Designing a minibinder against a HEPN domain protein

The target is a HEPN domain-containing protein from Psychrobacter.

Target sequence: MPVSIDDIYEQKTQIEANSFKPKEAYNRLLISRGYYASFSYACEIVNNKKHGINLIKKDKYRSYGSHECYYESLMQCNDDRLTEVGTKLKKYHSLRKKADYKLKKHVTDADLDLANQYLEECKELMDVFVNGKSNPSLTLNTSTITTA

Starting binder: SEEFSEAISKLYEQKEEEVEKMKEEIEEEGGGMSEEEEEEEIEDLYEELEEEMAKEIIEVIQEDNQQ

Modelled complex:
């Protein structure tokens, strides 16, 4: 059974509504599931050839992590919404690594709040990009600068 | 529901145990790896489990909705 991006966002919402103990485990899982949803959405955008985003490849001289290839590709593309997504995903990735791998560290309610902020901000930016298609006024970047 | 929360908590415990096992195995083999290399390997192994966990969580959600 294939898993859709909407399914991944929904599972985070369902877990959030049905807390469990200990609270730290709940926080860790929510951070993890929220990151997976956000990263999966970003990957779908980068992998869709119509957007013309060049995926950074692993280099034998530099070890890019698989996630790093994707959010670094977003940070280098020519769309302000996607570069912001890449920046936020990089920060969210750090929280996810804490939640998933740093088993002896304390994952706080503040960590969860910050992760949720990244999740919401990334989703909104990606939704705006997808609904607006690729920037059709890319040749008129001046108007983008003056309105932002 | 209590049943949903218990099922999800169990899945989380299984994930945590898997991560601990991955870390133990890498430490036993890690005499030739830097800390950064070990973290990258853990992340790559963990990513292989993400889709499986998502599928399991979806099944719990569907059962809770009593479909």
């Amino acid at each position: 059974m294939p898993v859709s991006i909407d399914d991944i966002y929904e599972q985070k919402t369902q877990i959030e509504a049905n807390s469990f103990k200990p609270k730290e485990a709940y926080n860790r899982l929510l951070i993890s599931r929220g990151y997976y949803a956000s990263f999966s959405y970003a990957c779908e955008i980068v992998n869709n050839k119509k957007h013309g985003i060049n995926l950074i490849k692993k280099d034998k001289y530099r070890s890019y992590g698989s996630h790093e290839c994707y959010y670094e590709s977003l940070m280098q593309c020519n769309d302000d919404r996607l570069t912001e997504v890449g920046t936020k995903l990089k920060k969210y990735h750090s929280l996810r690594k804490k939640a998933d791998y740093k088993l002896k560290k304390h994952v706080t309610d503040a960590d969860l709040d910050l992760a949720n902020q990244y999740l919401e901000e990334c989703k909104e930016l990606m939704d705006v990009f997808v609904n607006g298609k690729s920037n059709p006024s890319l040749t008129l970047n001046t108007s983008t600068i003056t309105t932002a | 529901s209590e049943e949903f929360s218990e099922a999800i908590s169990k899945l989380y415990e299984q994930k945590e145990e898997e991560v601990e096992k991955m870390k133990e195995e890498i430490e036993e083999e890690g005499g030739g790896m830097s800390e950064e290399e070990e973290e990258e390997e853990i992340e790559d192994l963990y990513e292989e489990l993400e889709e499986e966990m998502a599928k399991e969580i979806i099944e719990v959600i569907q059962e809770d909705n009593q479909q």

Every structure and every effect on binding here is computed rather than measured.

How would you classify the effect of the binder replacement Y46V on affinity: enhancing, neutral or detrimental?

Prediction: Strongly detrimental. Y46, on the binder's second helix, lies against target D100 and Y101, and with valine there the binder cannot be placed reliably. In this sequence, the large ring may provide support that a short branched side chain cannot. The starting design remains the incumbent, our best so far.

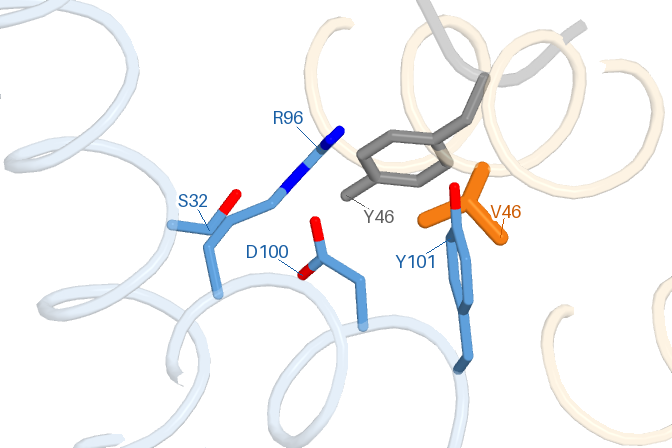
Y46V beside target D100 and Y101, with the old side chain gray, the new one orange and target residues blue. The close-ups each come from a single predicted structure, whose polar contacts are dashed; the discussion ignores those that don't recur across predictions.

What is the net effect on binding when the incumbent receives M53R?

Prediction: A large net loss. Binder M53, also on the second helix, rests against target R33, and the variant finds no dependable binding position. Arginine would bring positive charge next to positive charge, so repulsion is a plausible cause. We keep methionine.

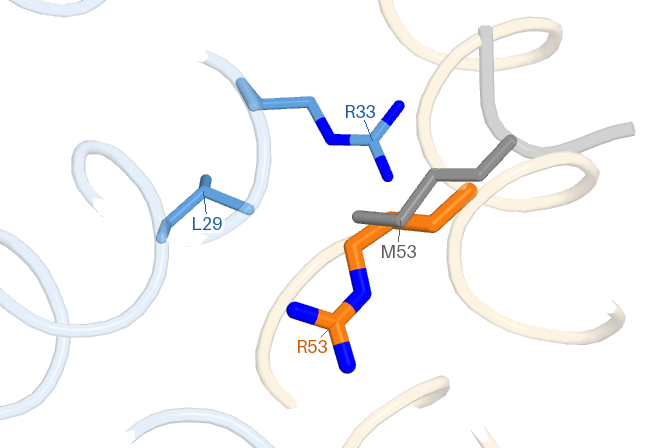
M53R with target L29 and R33.

Is S9T+E20D tolerated without loss of affinity?

Prediction: No, affinity is lost. On the binder's first helix, S9 touches target F20, while binder E20 reaches target L103. Afterward, T9 only grazes target P22, and the shorter D20 has no lasting partner. The binder shifts, its F4 leaving target Q14 and N18 for F20. Either replacement could be responsible, and neither is kept.

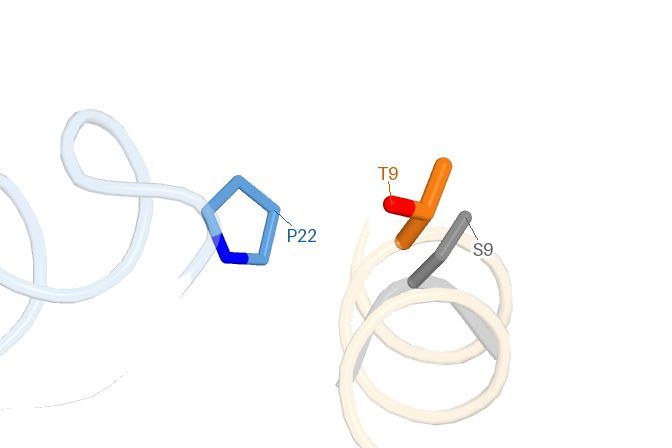
S9T with target P22.

What happens to affinity when E40D+M53F is introduced?

Prediction: Affinity falls. Binder E40 skims the target loop from Y64 to S66, and D40 settles against G65 in that loop, but F53 fails to keep methionine's contact with target R33. The binder moves, and its S1 loses a backbone hydrogen bond to target N18. A rigid ring may fit less easily than flexible methionine, though this step does not isolate it. The incumbent stands.

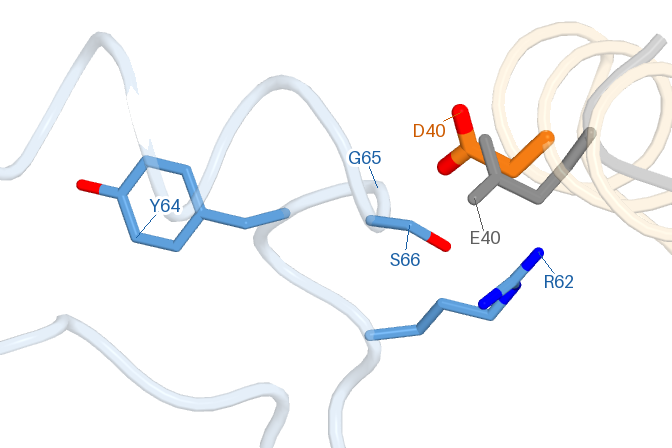
E40D with target R62, Y64, G65 and S66.

Is this binder improved by K15A+E51I?

Prediction: It appears not; binding worsens greatly. Binder K15, on the first helix, hydrogen-bonds to target S32 and forms a salt bridge with target D100, whereas binder E51 merely brushes target Y36. The variant yields no trustworthy complex. Alanine cannot make lysine's polar contacts, so K15A is the likelier culprit, though unproven. Both are discarded.

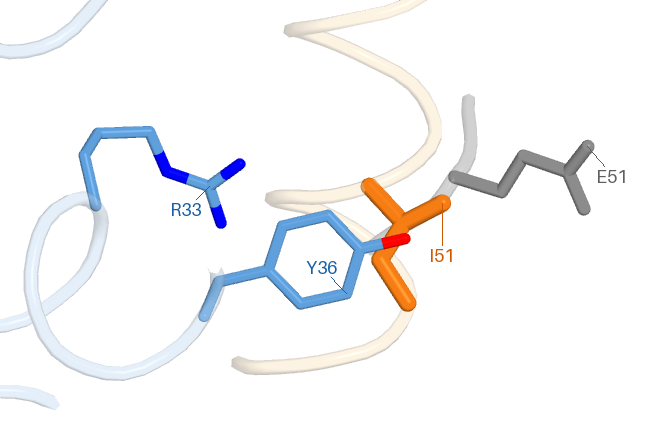
E51I with target R33 and Y36.

What does E39I+E43P do to binding?

Prediction: It severely impairs binding. Binder E39 pairs with target K102, while binder E43 sits among target H67, H93 and Y101, hydrogen-bonding to H93 and forming a salt bridge with R96. The variant has no reliable placement. Both negative charges are gone, and proline can also disrupt the second helix, so several causes are possible. We retain the incumbent.

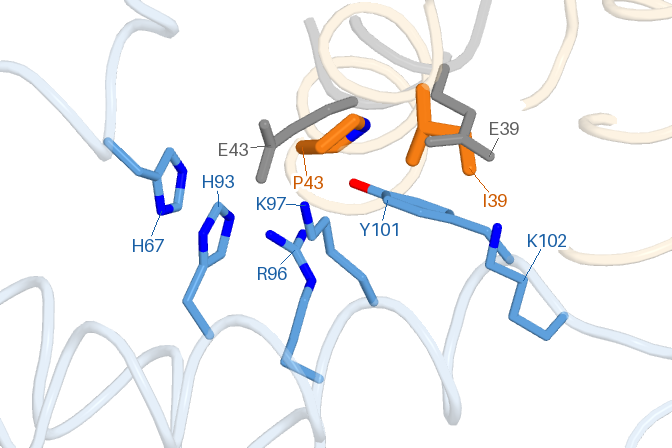
E39I+E43P with target H67, H93, R96, Y101 and K102.

Would you call Y12Q enhancing, neutral or detrimental?

Prediction: Enhancing. Y12, on the binder's first helix, leans on A25, R28 and L29 of a target helix. Glutamine keeps A25 and L29 and gives up R28. A slimmer, more flexible side chain may sit more comfortably here, although the contacts alone do not explain the gain. Y12Q joins the incumbent.

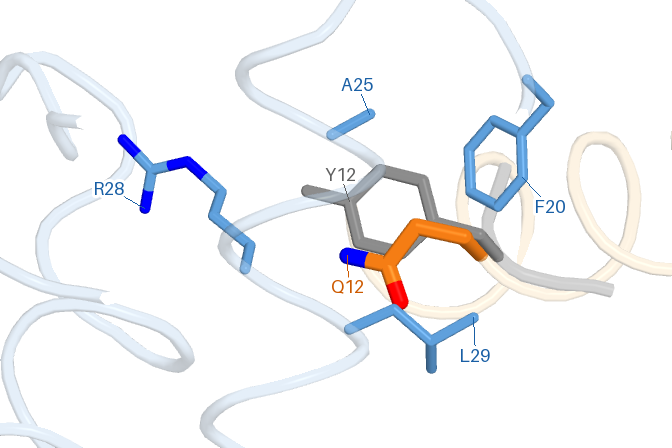
Y12Q with target A25, R28 and L29.

What is the net effect of altering this incumbent by S9A?

Prediction: Essentially no net effect. Serine and alanine both rest against the ring of target F20, which suggests that the serine hydroxyl contributes little. With no clear advantage for alanine, the binder keeps S9.

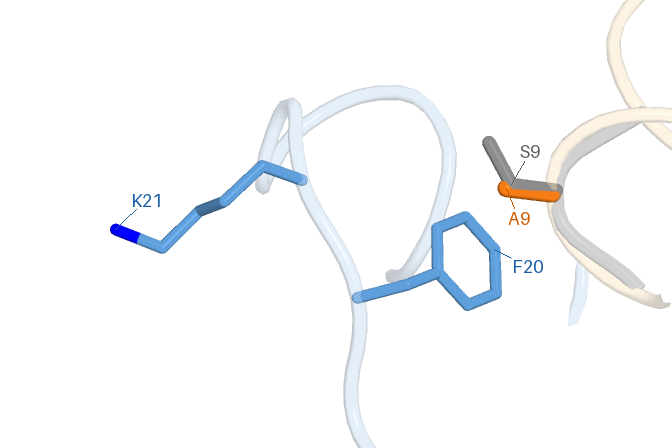
S9A with target F20 and K21.

Can the binder take Y46V+E50M without losing affinity?

Prediction: No, much affinity is lost. Binder Y46 now contacts target R96, and binder E50 lies against target Y36 while forming salt bridges with R33 and R96. No convincing complex emerges for the variant. Methionine cannot balance those arginines, but Y46V has already been damaging alone, so we cannot assign the blame to E50M. Neither goes forward.

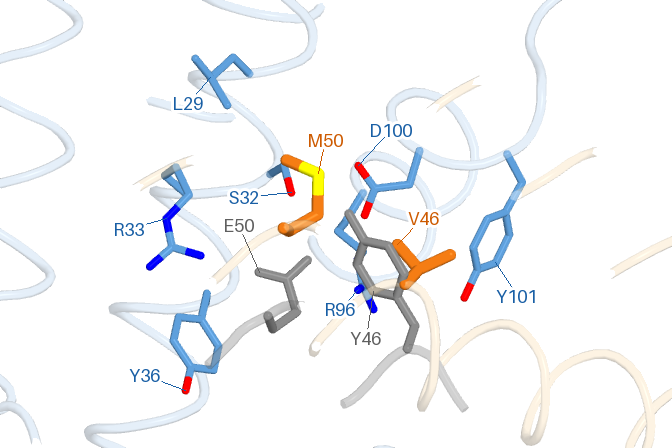
Y46V+E50M with target R33, Y36, R96, D100 and Y101.

What happens to affinity with E35R+E50V?

Prediction: Affinity falls steeply. On the binder's second helix, E35 pairs with target K102, and binder E50 with target R33 and R96. This step reverses one charge and removes the other, and the binding position becomes uncertain. These basic target residues probably favor acidic partners, though the two effects cannot be separated. Both glutamates stay.

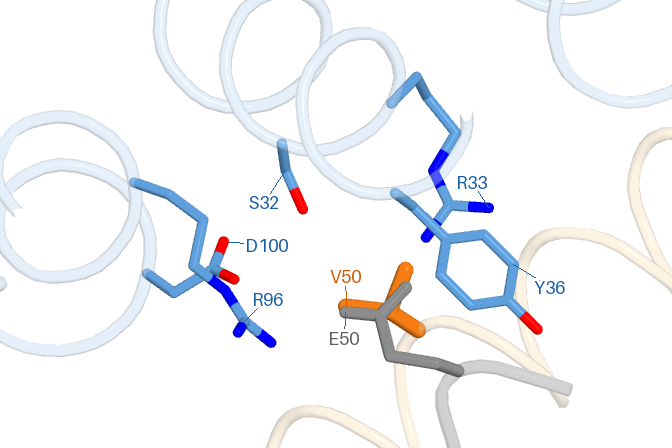
E50V with target R33, Y36 and R96.

Does E16R improve the binder?

Prediction: It appears not; binding becomes far worse. Binder E16, on the first helix, lies against target L103, and the arginine variant cannot be positioned with confidence. The glutamate has no salt bridge to the target to lose, so the contacts leave the size of the drop unexplained; added bulk or reversed charge might matter. E16 is retained.

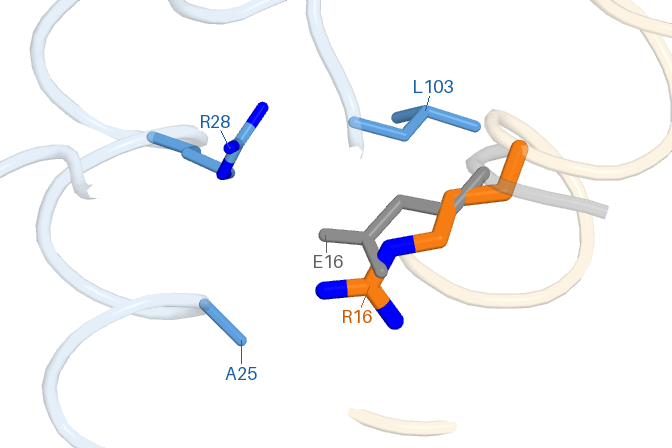
E16R with target A25, R28 and L103.

How does E47M+I58L affect binding?

Prediction: It leaves binding about unchanged. Binder E47 hydrogen-bonds to target H67, whereas M47 only grazes target S66. Farther along the second helix, L58 has a lighter hold than isoleucine on target V3 and D7, while binder K55 gains contact with V3. The lost interactions may be dispensable, or the changes may offset each other. The incumbent stays.

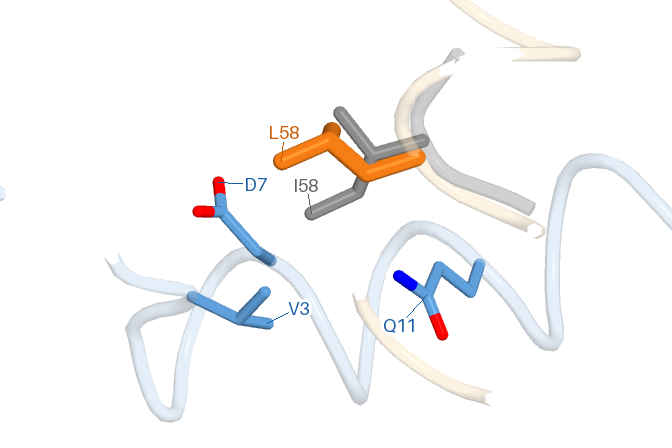
I58L with target V3, D7 and Q11.

Where does E39D+I42L belong: enhancing, neutral or detrimental?

Prediction: Enhancing. The shorter binder D39 keeps the salt bridge to target K102 but gives up glutamate's contact with target Y101, which L42 covers as isoleucine did. Elsewhere, binder Y46 gains a hydrogen bond to target S32, and binder E50 loses its salt bridge to target R96. Preserving charge and hydrophobicity while changing shape may refine the fit against this target loop. Neither replacement can be credited alone, and both enter the incumbent.

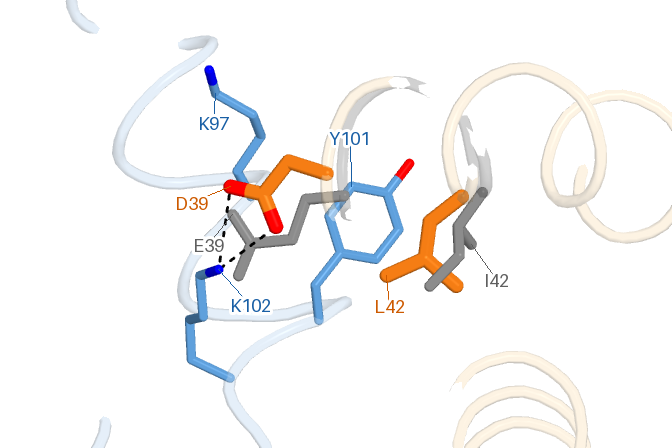
E39D+I42L with target K97, Y101 and K102.

What is the net effect on binding of F4N+M53K?

Prediction: A large net loss. Binder F4, near the start of the first helix, covers target Q14 and N18, while binder M53 now has only light contact with target L29 and R33. The variant has no well-defined binding position. Losing the ring may cost packing, and lysine near R33 recalls M53R; either or both could matter. Neither is adopted.

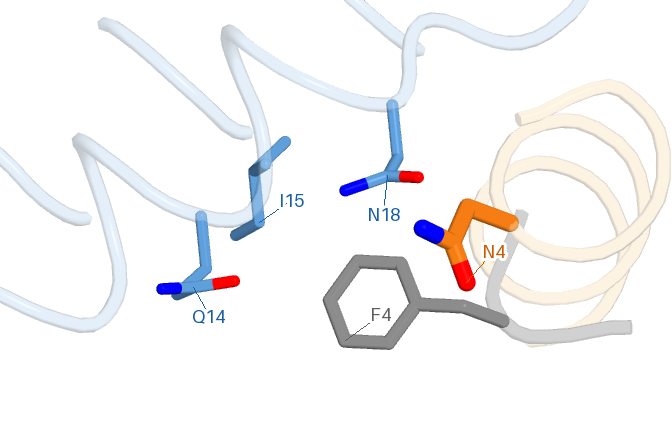
F4N with target Q14, I15 and N18.

Is S9L tolerated without loss of affinity?

Prediction: Yes, with affinity about unchanged. Leucine keeps serine's contact with target F20 and also reaches target P22, while binder Q12 loses target A25. Taken with S9A, this suggests that the position accepts side chains of quite different sizes without rewarding extra bulk. Serine stays.

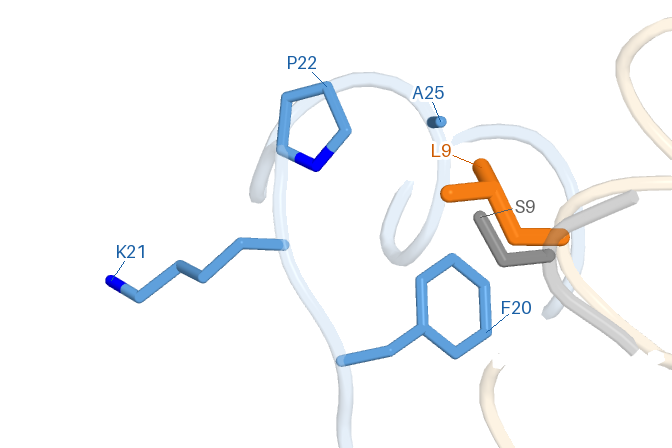
S9L with target F20, P22 and A25.

What happens to affinity when Y46V is introduced into the incumbent carrying Y12Q+E39D+I42L?

Prediction: Affinity rises. Here binder Y46 hydrogen-bonds to target S32 and D100 and lies against D100 and Y101; valine keeps only the Y101 contact. Binder E43 loses a hydrogen bond to target Y101, but binder D44 gains a salt bridge with target K58, and binder E50 recovers its bridge to target R96. Y46V is carried forward.

This same replacement is very harmful in the starting design, so its effect depends on the surrounding sequence. Perhaps the nearby D39 and L42 let the binder's helix settle around a smaller residue, although Y12Q could also contribute.

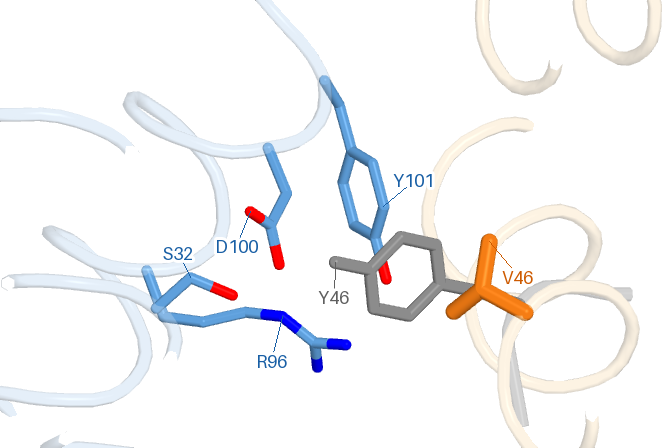
Y46V with target S32, R96, D100 and Y101.

Is this binder improved by E43H+E50N?

Prediction: It appears not; binding worsens sharply. Binder E43 hydrogen-bonds to target H67 and H93 and pairs with R96, whereas H43 makes just a backbone hydrogen bond to target Y101. Binder N50 touches target L29 and hydrogen-bonds to D100, in place of glutamate's salt bridges to R33 and R96. The binder shifts, pulling its F4 off target Q14 and N18. Removing both acids around target R96 is a likely cause, though their shares are unknown. The incumbent stands.

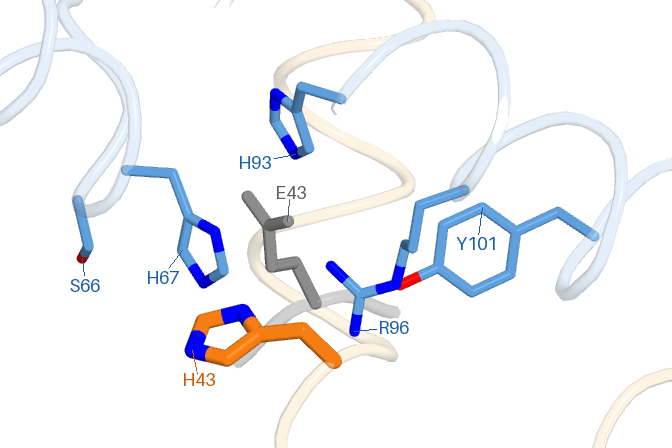
E43H with target H67, H93, R96 and Y101.

The best design overall carries Y12Q+E39D+I42L+Y46V. Its interface is confidently modelled, and it is predicted to bind far better than the start.

Final binder: SEEFSEAISKLQEQKEEEVEKMKEEIEEEGGGMSEEEEDEELEDLVEELEEEMAKEIIEVIQEDNQQ

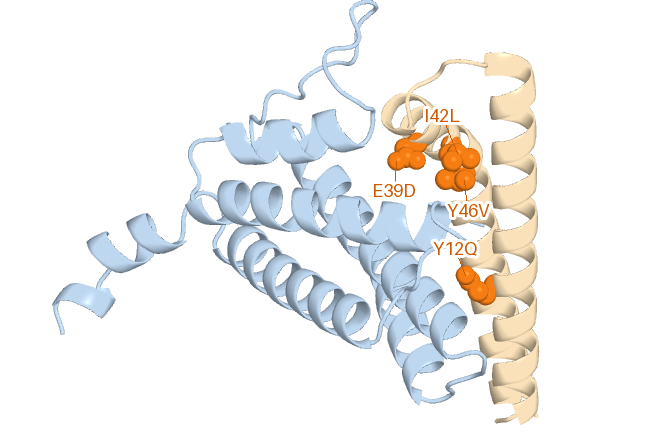
The final complex, with the target pale blue, the binder pale orange and the side chains from Y12Q+E39D+I42L+Y46V as orange spheres.

What, then, does this target want from a binder? The predictions favor an acidic second helix: E35 and D39 for target K102, E43 for target H67, H93 and R96, D44 for target K58, and E50 for target R33 and R96. That reading rests on modelled contacts and paired replacements, since none of these acids is changed alone. Against target Y101, the predictions favor aliphatic L42 and V46, with valine helping only once the other retained replacements are present.

On the binder's first helix, they favor glutamine over tyrosine at position 12, and keeping aromatic F4 against target Q14 and N18, basic K15 beside target D100, and E16 by target L103. Binder I57, I58 and I61 add hydrophobic contact around target Q11. Binder position 9 accepts serine, alanine or leucine, and E47M+I58L makes little difference.

The predictions disfavor arginine at binder positions 16 and 53, and every tested variant that gives up M53 or removes the acid at 43 or 50, including the one that puts proline in the helix. Their gains come from side chains of equal or smaller size that leave the binder's charges as they are.